# Meeting a Greasy, Acid-Lined Helical Face with a Nanobody

## The site

How does a binder hold a surface that is greasy in the middle and charged around it? The target is a bacterial toxin of the RelE/ParE family, the toxic half of a toxin-antitoxin pair. Its helices offer F13, Y20, I35, L38 and I42, with the acids E10, D36, D39 and E43 among them. Nearby lie the lysines K4 and K5 and a strand, V6 to L8. A binder must bury the oily groups while satisfying the charges.

Target sequence: MPSKKVGLHEAAFAEAQAAYDWYATRNPAAAAAFIDELDHAIEQIGMFPDTGPSHLSGTRRYVMRRFPFTVIYRERERTIEIVAVAHARRRPGYWKERLKH

The binder is a nanobody, which reaches its target through three loops, CDR1 to CDR3. I number both chains straight through from the first residue shown.

Starting nanobody: QVQLQESGGGLVQAGGSLRLSCAASGRALLIIVIGWFRQAPGKEREFVAAVRWRSGKTYYADSVKGRFTISRDNAKNTVFLQMNSLKPEDTAVYYCAGQYGASRAYSAEMYNYWGKGTQVTVSS

Co-folded model of the target and the binder:
């Protein structure tokens, strides 16, 4: 199975970092588990990009099981771009402007 | 930005040892794999070794197995390459690289960030 290089939109990275920091100051075990599951999600997306359910505006999603986050991504010609690490309480599609690049 | 800074290169006689360091700074949280590649003059860049942050799982090119050891210091975001029993054919510029994905640790094309390289020269 071919895999493509994975990239993160800078805003998606900022979201992941903010979530990790929030957990790390409150529950270090949860922060470790969050990063473990996010790493697994990114790995799965890179290996099997077509298996995520279709989502808004030509994106796909990976719903994290233990945390209230969904990884929003899209497949580009040579790369897979993580567009958002979206908290469940955020407005659906708030990340759409990130697709214009 | 993620910055990767190599150090520890130099000149050493065949049979000798060197230890390379790669310090990761900036937005390094999501780097899952850090690896070492090398490039000799007139040759293509080749994989040397890599390590996964979380599990500590290591990967080695056949040409360096048993002689090189990759390790990491999570507290300092630093990866080390211990190179023993050096041979003249190990002479190259050594590059540290990091990737978000964990697949194909041996494939340079999968790596998102690269250091500037450090020269290792092994004399006969």
């Amino acid at each position: 199975m071919p895999s493509k290089k994975v990239g993160l939109h800078e805003a998606a990275f900022a979201e992941a970092q903010a979530a990790y920091d929030w957990y790390a100051t409150r529950n270090p075990a949860a922060a470790a588990a969050f990063i473990d599951e996010l790493d697994h999600a990114i790995e799965q997306i890179g290996m099997f990009p077509d298996t995520g359910p279709s989502h808004l505006s030509g994106t796909r999603r990976y719903v994290m099981r233990r945390f209230p986050f969904t990884v929003i991504y899209r497949e580009r010609e040579r790369t897979i771009e993580i567009v958002a690490v979206a908290h469940a309480r955020r407005r659906p599609g708030y990340w759409k402007e990130r697709l214009k690049h | 930005q993620v910055q990767l800074q190599e150090s520890g290169g130099g000149l050493v006689q065949a049979g000798g040892s060197l230890r390379l360091s790669c310090a990761a700074s900036g937005r390094a949280l999501l780097i899952i794999v850090i690896g070492w590649f090398r490039q000799a003059p007139g040759k293509e860049r080749e994989f040397v070794a890599a390590v996964r942050w979380r599990s500590g799982k290591t990967y080695y090119a056949d040409s360096v197995k048993g002689r090189f050891t990759i390790s990491r210091d999570n507290a300092k975001n630093t990866v080390f390459l211990q190179m023993n029993s050096l041979k003249p054919e190990d002479t190259a510029v050594y590059y540290c690289a990091g990737q978000y994905g964990a697949s194909r640790a041996y494939s340079a094309e999968m790596y998102n960030y690269w250091g500037k390289g450090t020269q290792v020269t092994v004399s006969s």

In the starting model, CDR1 sets L29 and L30 among the target's oily side chains, CDR2 points R52 and R54 at its acids, and CDR3 runs along the strand and the lysines.

A caution: the binding calls here come from scoring the interfaces of predicted structures, so structures and outcomes alike are computed, not measured.

## The lysine edge and the helical groove

We begin in CDR3 with Y111D. It is a far poorer predicted binder than the starting design, which stays the current lead. Y111 only grazes the target's K5, and with D111 the model no longer settles on a way to dock. An acid near a lysine sounds reasonable, so the contacts don't explain the loss.

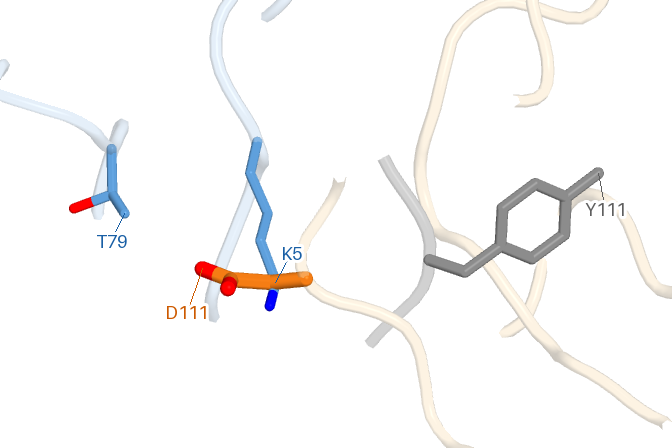
Close-up of Y111D with the target's K5 and T79 in blue, the old side chain in gray and the new one in orange. Only one of the repeated predictions is pictured each time, with dashes for its possible hydrogen bonds; the description keeps to bonds found in a majority of the models.

The next mutant carries I32F, in CDR1. Predicted binding is far stronger, and this is now the current lead. I32 rests against the target's D39 alone; F32 also reaches I35 and I42. The likely reason is size: a larger oily side chain covers more of an oily surface.

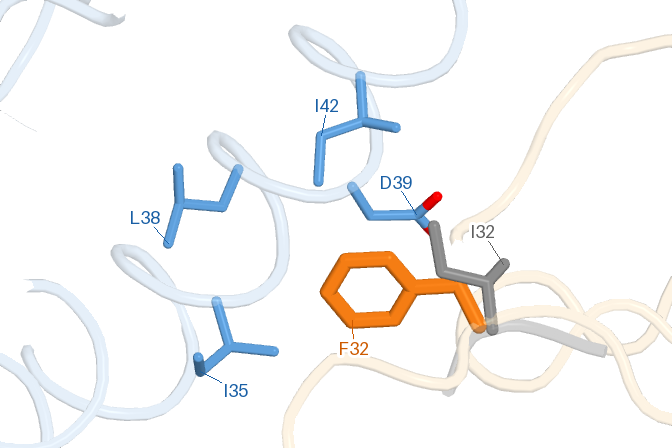
Close-up of I32F, with the target's I35, L38, D39 and I42.

Now four changes at once: R27P and F32L in CDR1, R54L in CDR2 and R104M in CDR3. The result is a large predicted loss, and the lead stands. In the lead, R27 pairs with the target's E10 and R54 with its D36, while F32 covers I35 and I42. The mutant has no dependable docked model. Giving up two positive charges that face acids probably hurts, but the four changes can't be separated.

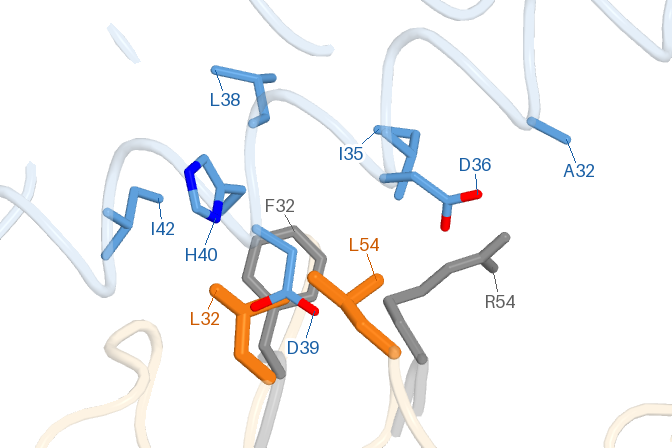
Close-up of R54L and F32L, with the target's A32, I35, D36, L38, D39, H40 and I42.

L30N comes alone, in CDR1. It is predicted to be strongly deleterious, so the lead is kept. L30 nestles against the target's L8, F13 and L38; N30 merely brushes I35. Around it, R27 loses its salt bridge with E10 and F32 lets go of I35. A polar side chain is presumably a poor fit for this oily spot.

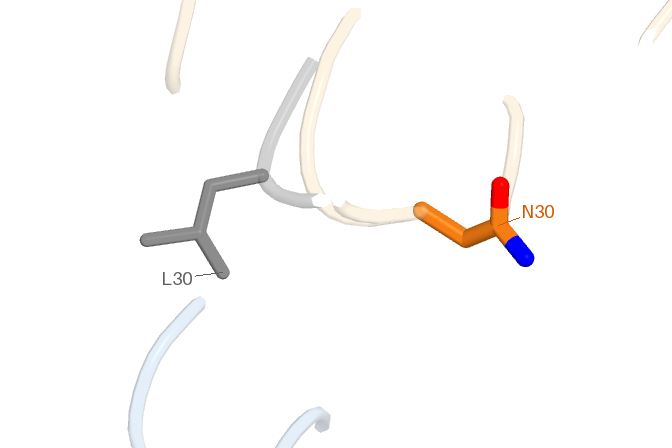
Close-up of L30N, with no target residue near enough to be drawn.

Another combined mutant has R27G, R54K and M110E, one change in each loop. Predicted binding is much weaker, and the lead doesn't change. R27 and R54 have the roles just described, and M110 lies along S3, K4 and K5 of the target. Once more the docking is unresolved. K54 keeps its positive charge and E110 could in principle attract lysines, so charge alone doesn't account for the result, and no single change can be blamed.

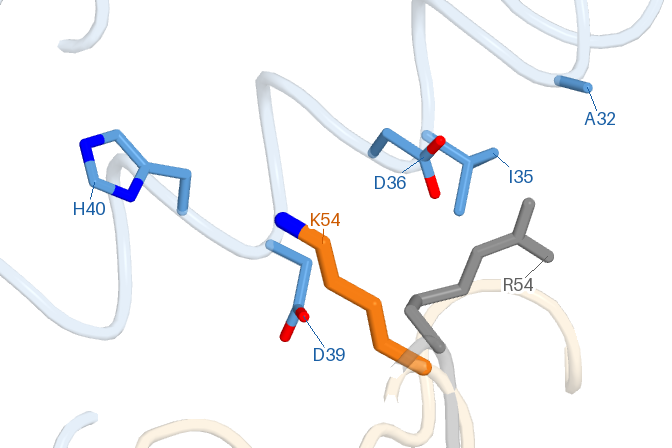
Close-up of R54K, with the target's A32, I35, D36, D39 and H40.

## The third loop along the strand

Next come A28T, W53R, E109D and M110F together. This is a better predicted binder, and it becomes the current lead. Yet the contacts hardly move. Positions 28 and 53 have no lasting contact with the target, 109 skims K5 before and after, and F110 covers the same S3, K4 and K5 as M110 did. The contacts don't tell us where the gain comes from, or which change brings it.

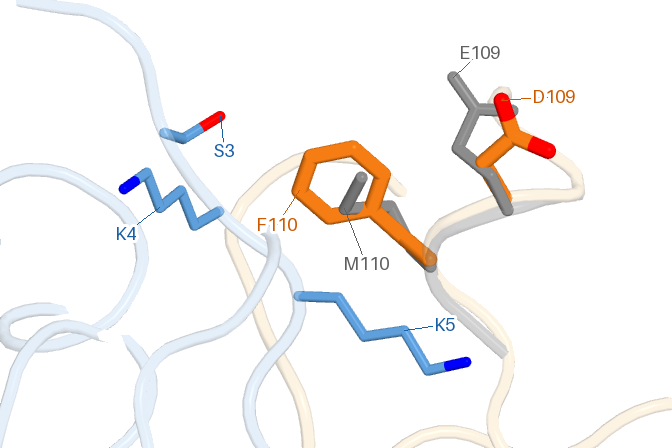
Close-up of M110F and E109D, with the target's S3, K4 and K5.

A108P, also in CDR3, is predicted to be neutral, and the lead is retained. Neither A108 nor P108 keeps a contact with the target, which fits the lack of effect.

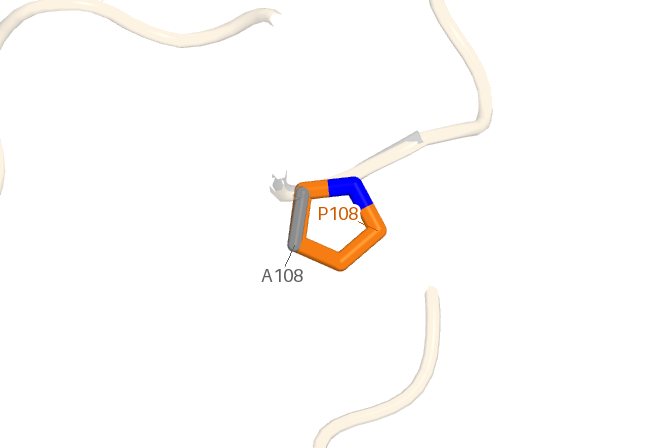
Close-up of A108P, with no target residue near enough to be drawn.

Three CDR3 changes follow: Y100L, S103D and N112E. Together they bring a large predicted loss, and the lead holds. L100 keeps Y100's neighbors V6, G7 and L8 on the target and adds I42. D103 stays by M47 and gains a hydrogen bond to S3. E112 still touches K5, but the hydrogen bond from N112's side chain to the backbone of V6 is gone. That missing bond may matter, though this mutant can't isolate it.

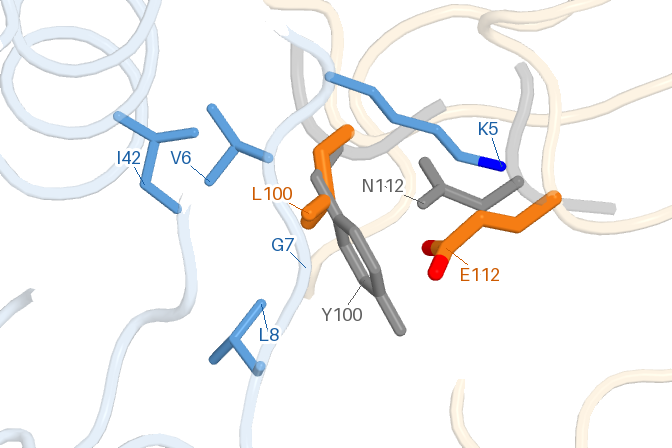
Close-up of Y100L and N112E, with the target's K5, V6, G7, L8 and I42.

Here is N112E by itself. It is a poorer predicted binder, and the lead remains. E112 gains a salt bridge with the target's K5 and loses the bond to V6's backbone. The new charge pair apparently doesn't repay the lost hydrogen bond.

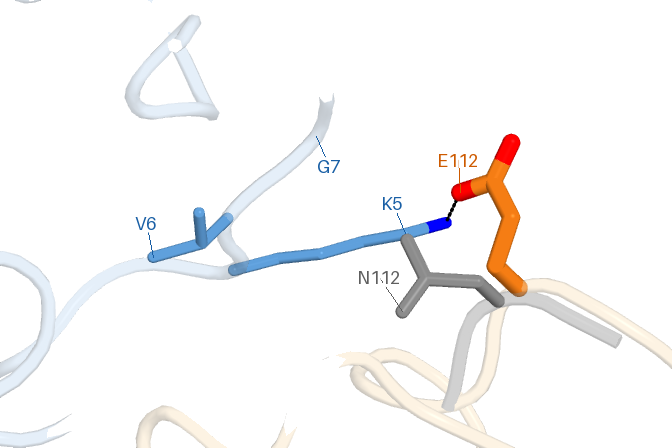
Close-up of N112E, with the target's K5, V6 and G7.

## Position 32 and the acidic helix

Back in CDR1, F32M gives a predicted loss, a plain one, and isn't carried forward. F32 spans the target's I35, L38, D39 and I42, whereas M32 holds only D39. Methionine is oily too, but it lacks the broad aromatic ring, which may be why it covers less here.

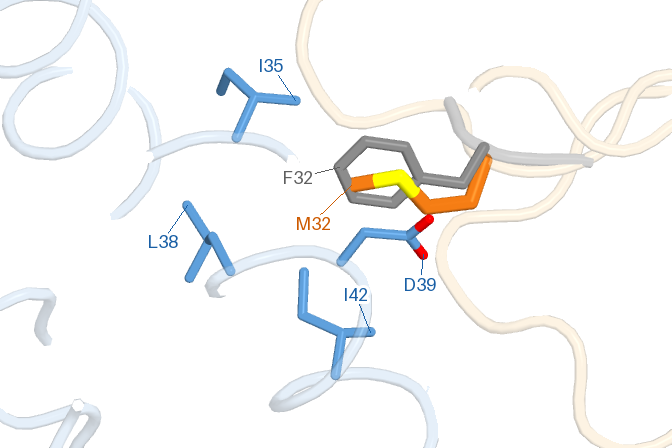
Close-up of F32M, with the target's I35, L38, D39 and I42.

The next mutant combines R52K in CDR2 with Q99M and R104G in CDR3. Predicted binding is stronger, and this is the new current lead. K52 keeps both of R52's salt bridges, to the target's D39 and E43, as another positive side chain can. Position 99 has no lasting contact either way. R104 gives up a hydrogen bond to S3, and F32 drops I42. On contacts alone we would not expect a gain, and its source stays open among the three.

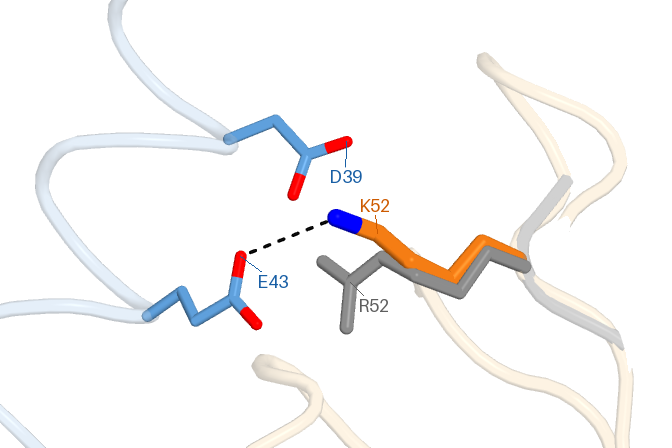
Close-up of R52K, with the target's D39 and E43.

## The oily face of the helices

Four changes now span two loops: L29G and L30S in CDR1, Y100A and D109N in CDR3. The outcome is a large predicted loss, and the lead stays put. L29 sits among the target's F13, Q17, Y20 and I35, L30 among L8, F13 and A16, and Y100 along V6, G7 and L8. The mutant yields no trustworthy docking. Three large side chains shrink at once, a plausible cause, but their shares are unknown.

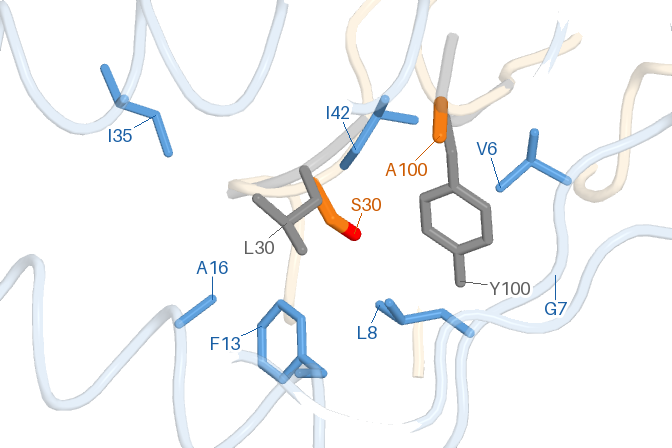
Close-up of L30S and Y100A, with the target's V6, G7, L8, F13, A16, I35 and I42.

T28A, F32I, D109E and F110M restore the starting residues at four positions. Together they are predicted to be neutral, and the lead is unchanged. I32 swaps F32's contacts with the target's I35 and L38 for I42 and E43, keeping D39. M110 covers the same three residues as F110. K52 loses D39, and R54 trades D36 for D39. So isoleucine at 32 is tolerated in this company, though one change could be masking another.

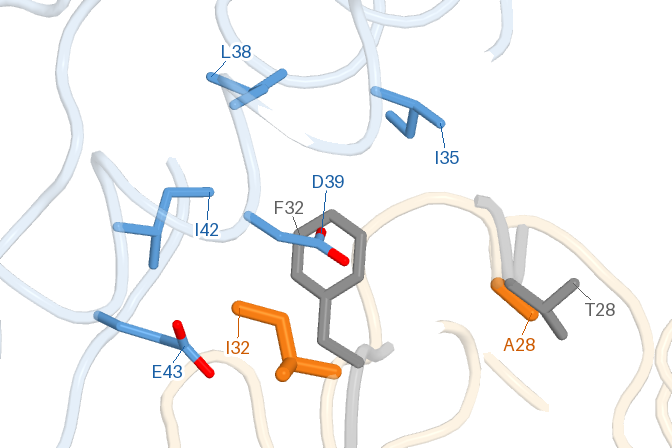
Close-up of F32I and T28A, with the target's I35, L38, D39, I42 and E43.

L30Y puts an aromatic ring in CDR1. It is a far poorer predicted binder, and the lead stands. Oddly, Y30 touches more: F13, A16, Q17, I35 and L38 of the target, plus a hydrogen bond to Q17's backbone. But it leaves L8, and neighboring L29 loses F13. Perhaps tyrosine is simply too big here and crowds L29.

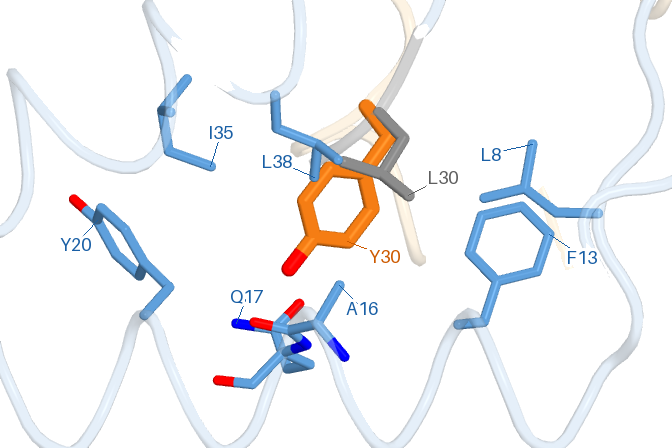
Close-up of L30Y, with the target's L8, F13, A16, Q17, Y20, I35 and L38.

Now F32H in CDR1 with A102R and N112E in CDR3. Predicted binding is much weaker, so the lead is kept. H32 just grazes D39. R102 and E112 each form a new salt bridge, with the target's E43 and K5, while K52 loses both of its own and N112's bond to V6 disappears. R102 may compete with K52 for E43, but the three changes remain tangled.

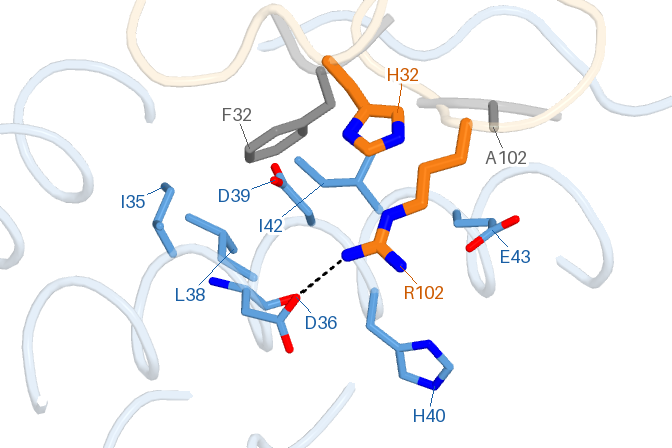
Close-up of F32H and A102R, with the target's I35, D36, L38, D39, H40, I42 and E43.

L30P returns to CDR1 alone. It is predicted to be highly deleterious, and the lead doesn't move. P30 turns up against the target's Y20 and I35 instead of L8, F13 and A16. I31 picks up I35 and L38, but R27 loses its salt bridge with E10 and F32 loses I35. Proline restricts the backbone, which may be what shifts the loop.

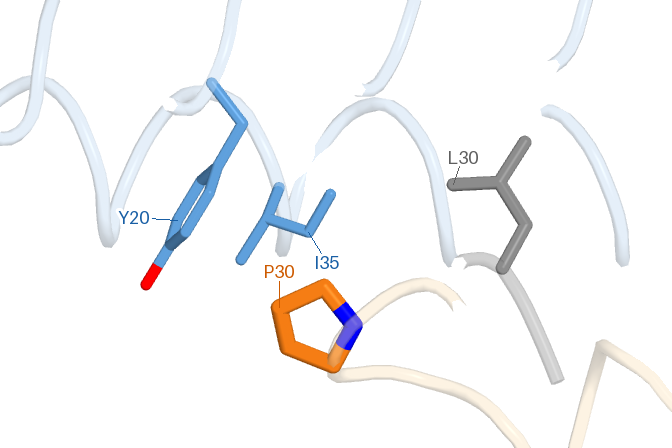
Close-up of L30P, with the target's Y20 and I35.

F32Y, R54Q and S103T touch all three loops. The predicted loss is large, and the lead is retained. Y32 keeps D39 but not I35 or L38. Q54 has no charge to pair with the target's D36 and only skims its surroundings. T103 keeps G46 and M47 and adds S3. The missing charge is a reasonable suspect, not an isolated one.

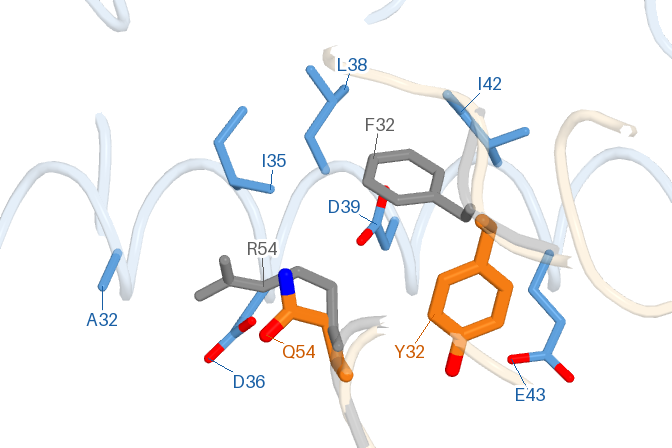
Close-up of F32Y and R54Q, with the target's A32, I35, D36, L38, D39, I42 and E43.

L29H, a single CDR1 change, is also a far poorer predicted binder, and the lead holds. H29 forms a hydrogen bond with the target's Q17 and stays by Y20, but abandons F13 and I35. A more polar side chain likely suits this oily pocket less well.

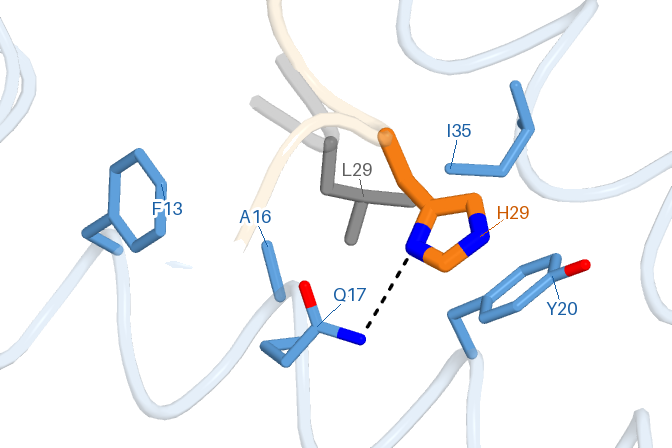
Close-up of L29H, with the target's F13, A16, Q17, Y20 and I35.

## The design that stands

The overall best is therefore the mutant that brought in R52K, Q99M and R104G, on top of I32F, A28T, W53R, E109D and M110F. It is a far better predicted binder than the starting design, with a confidently modeled interface.

Final nanobody: QVQLQESGGGLVQAGGSLRLSCAASGRTLLIFVIGWFRQAPGKEREFVAAVKRRSGKTYYADSVKGRFTISRDNAKNTVFLQMNSLKPEDTAVYYCAGMYGASGAYSADFYNYWGKGTQVTVSS

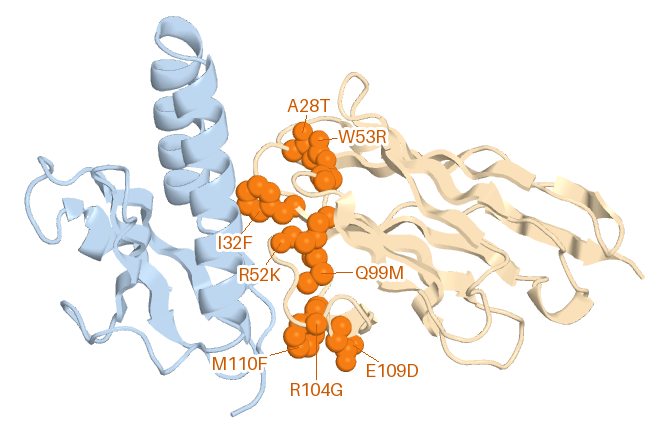
The whole final complex, with the target in pale blue, the binder in pale orange and the side chains that differ from the start as orange spheres.

## What this target wants from a binder

The predictions favor an oily CDR1 core. Leucine at 30 is the firmest lesson: asparagine, tyrosine and proline each cost a great deal alone, so polar, oversized and rigid replacements are all to be avoided. Leucine at 29 is favored too, with histidine a large loss by itself.

At 32, phenylalanine beats isoleucine in the starting design and methionine later, yet isoleucine is tolerated alongside three other changes. Treat it as a preference, not a rule.

Against the acids, keep positive charge. Lysine and arginine at 52 both reach D39 and E43. Arginine at 54, facing D36, and at 27, facing E10, look worth keeping, but their replacements were only tried in groups.

In CDR3, keep asparagine at 112 for V6's backbone, and tyrosine at 111, even though its contacts don't say why. Methionine and phenylalanine both lie well along the lysine edge from 110. Tyrosine at 100 covers the strand, though its replacements, too, came only in company. Above all, a new salt bridge or extra contact is no bargain if it displaces one that already works.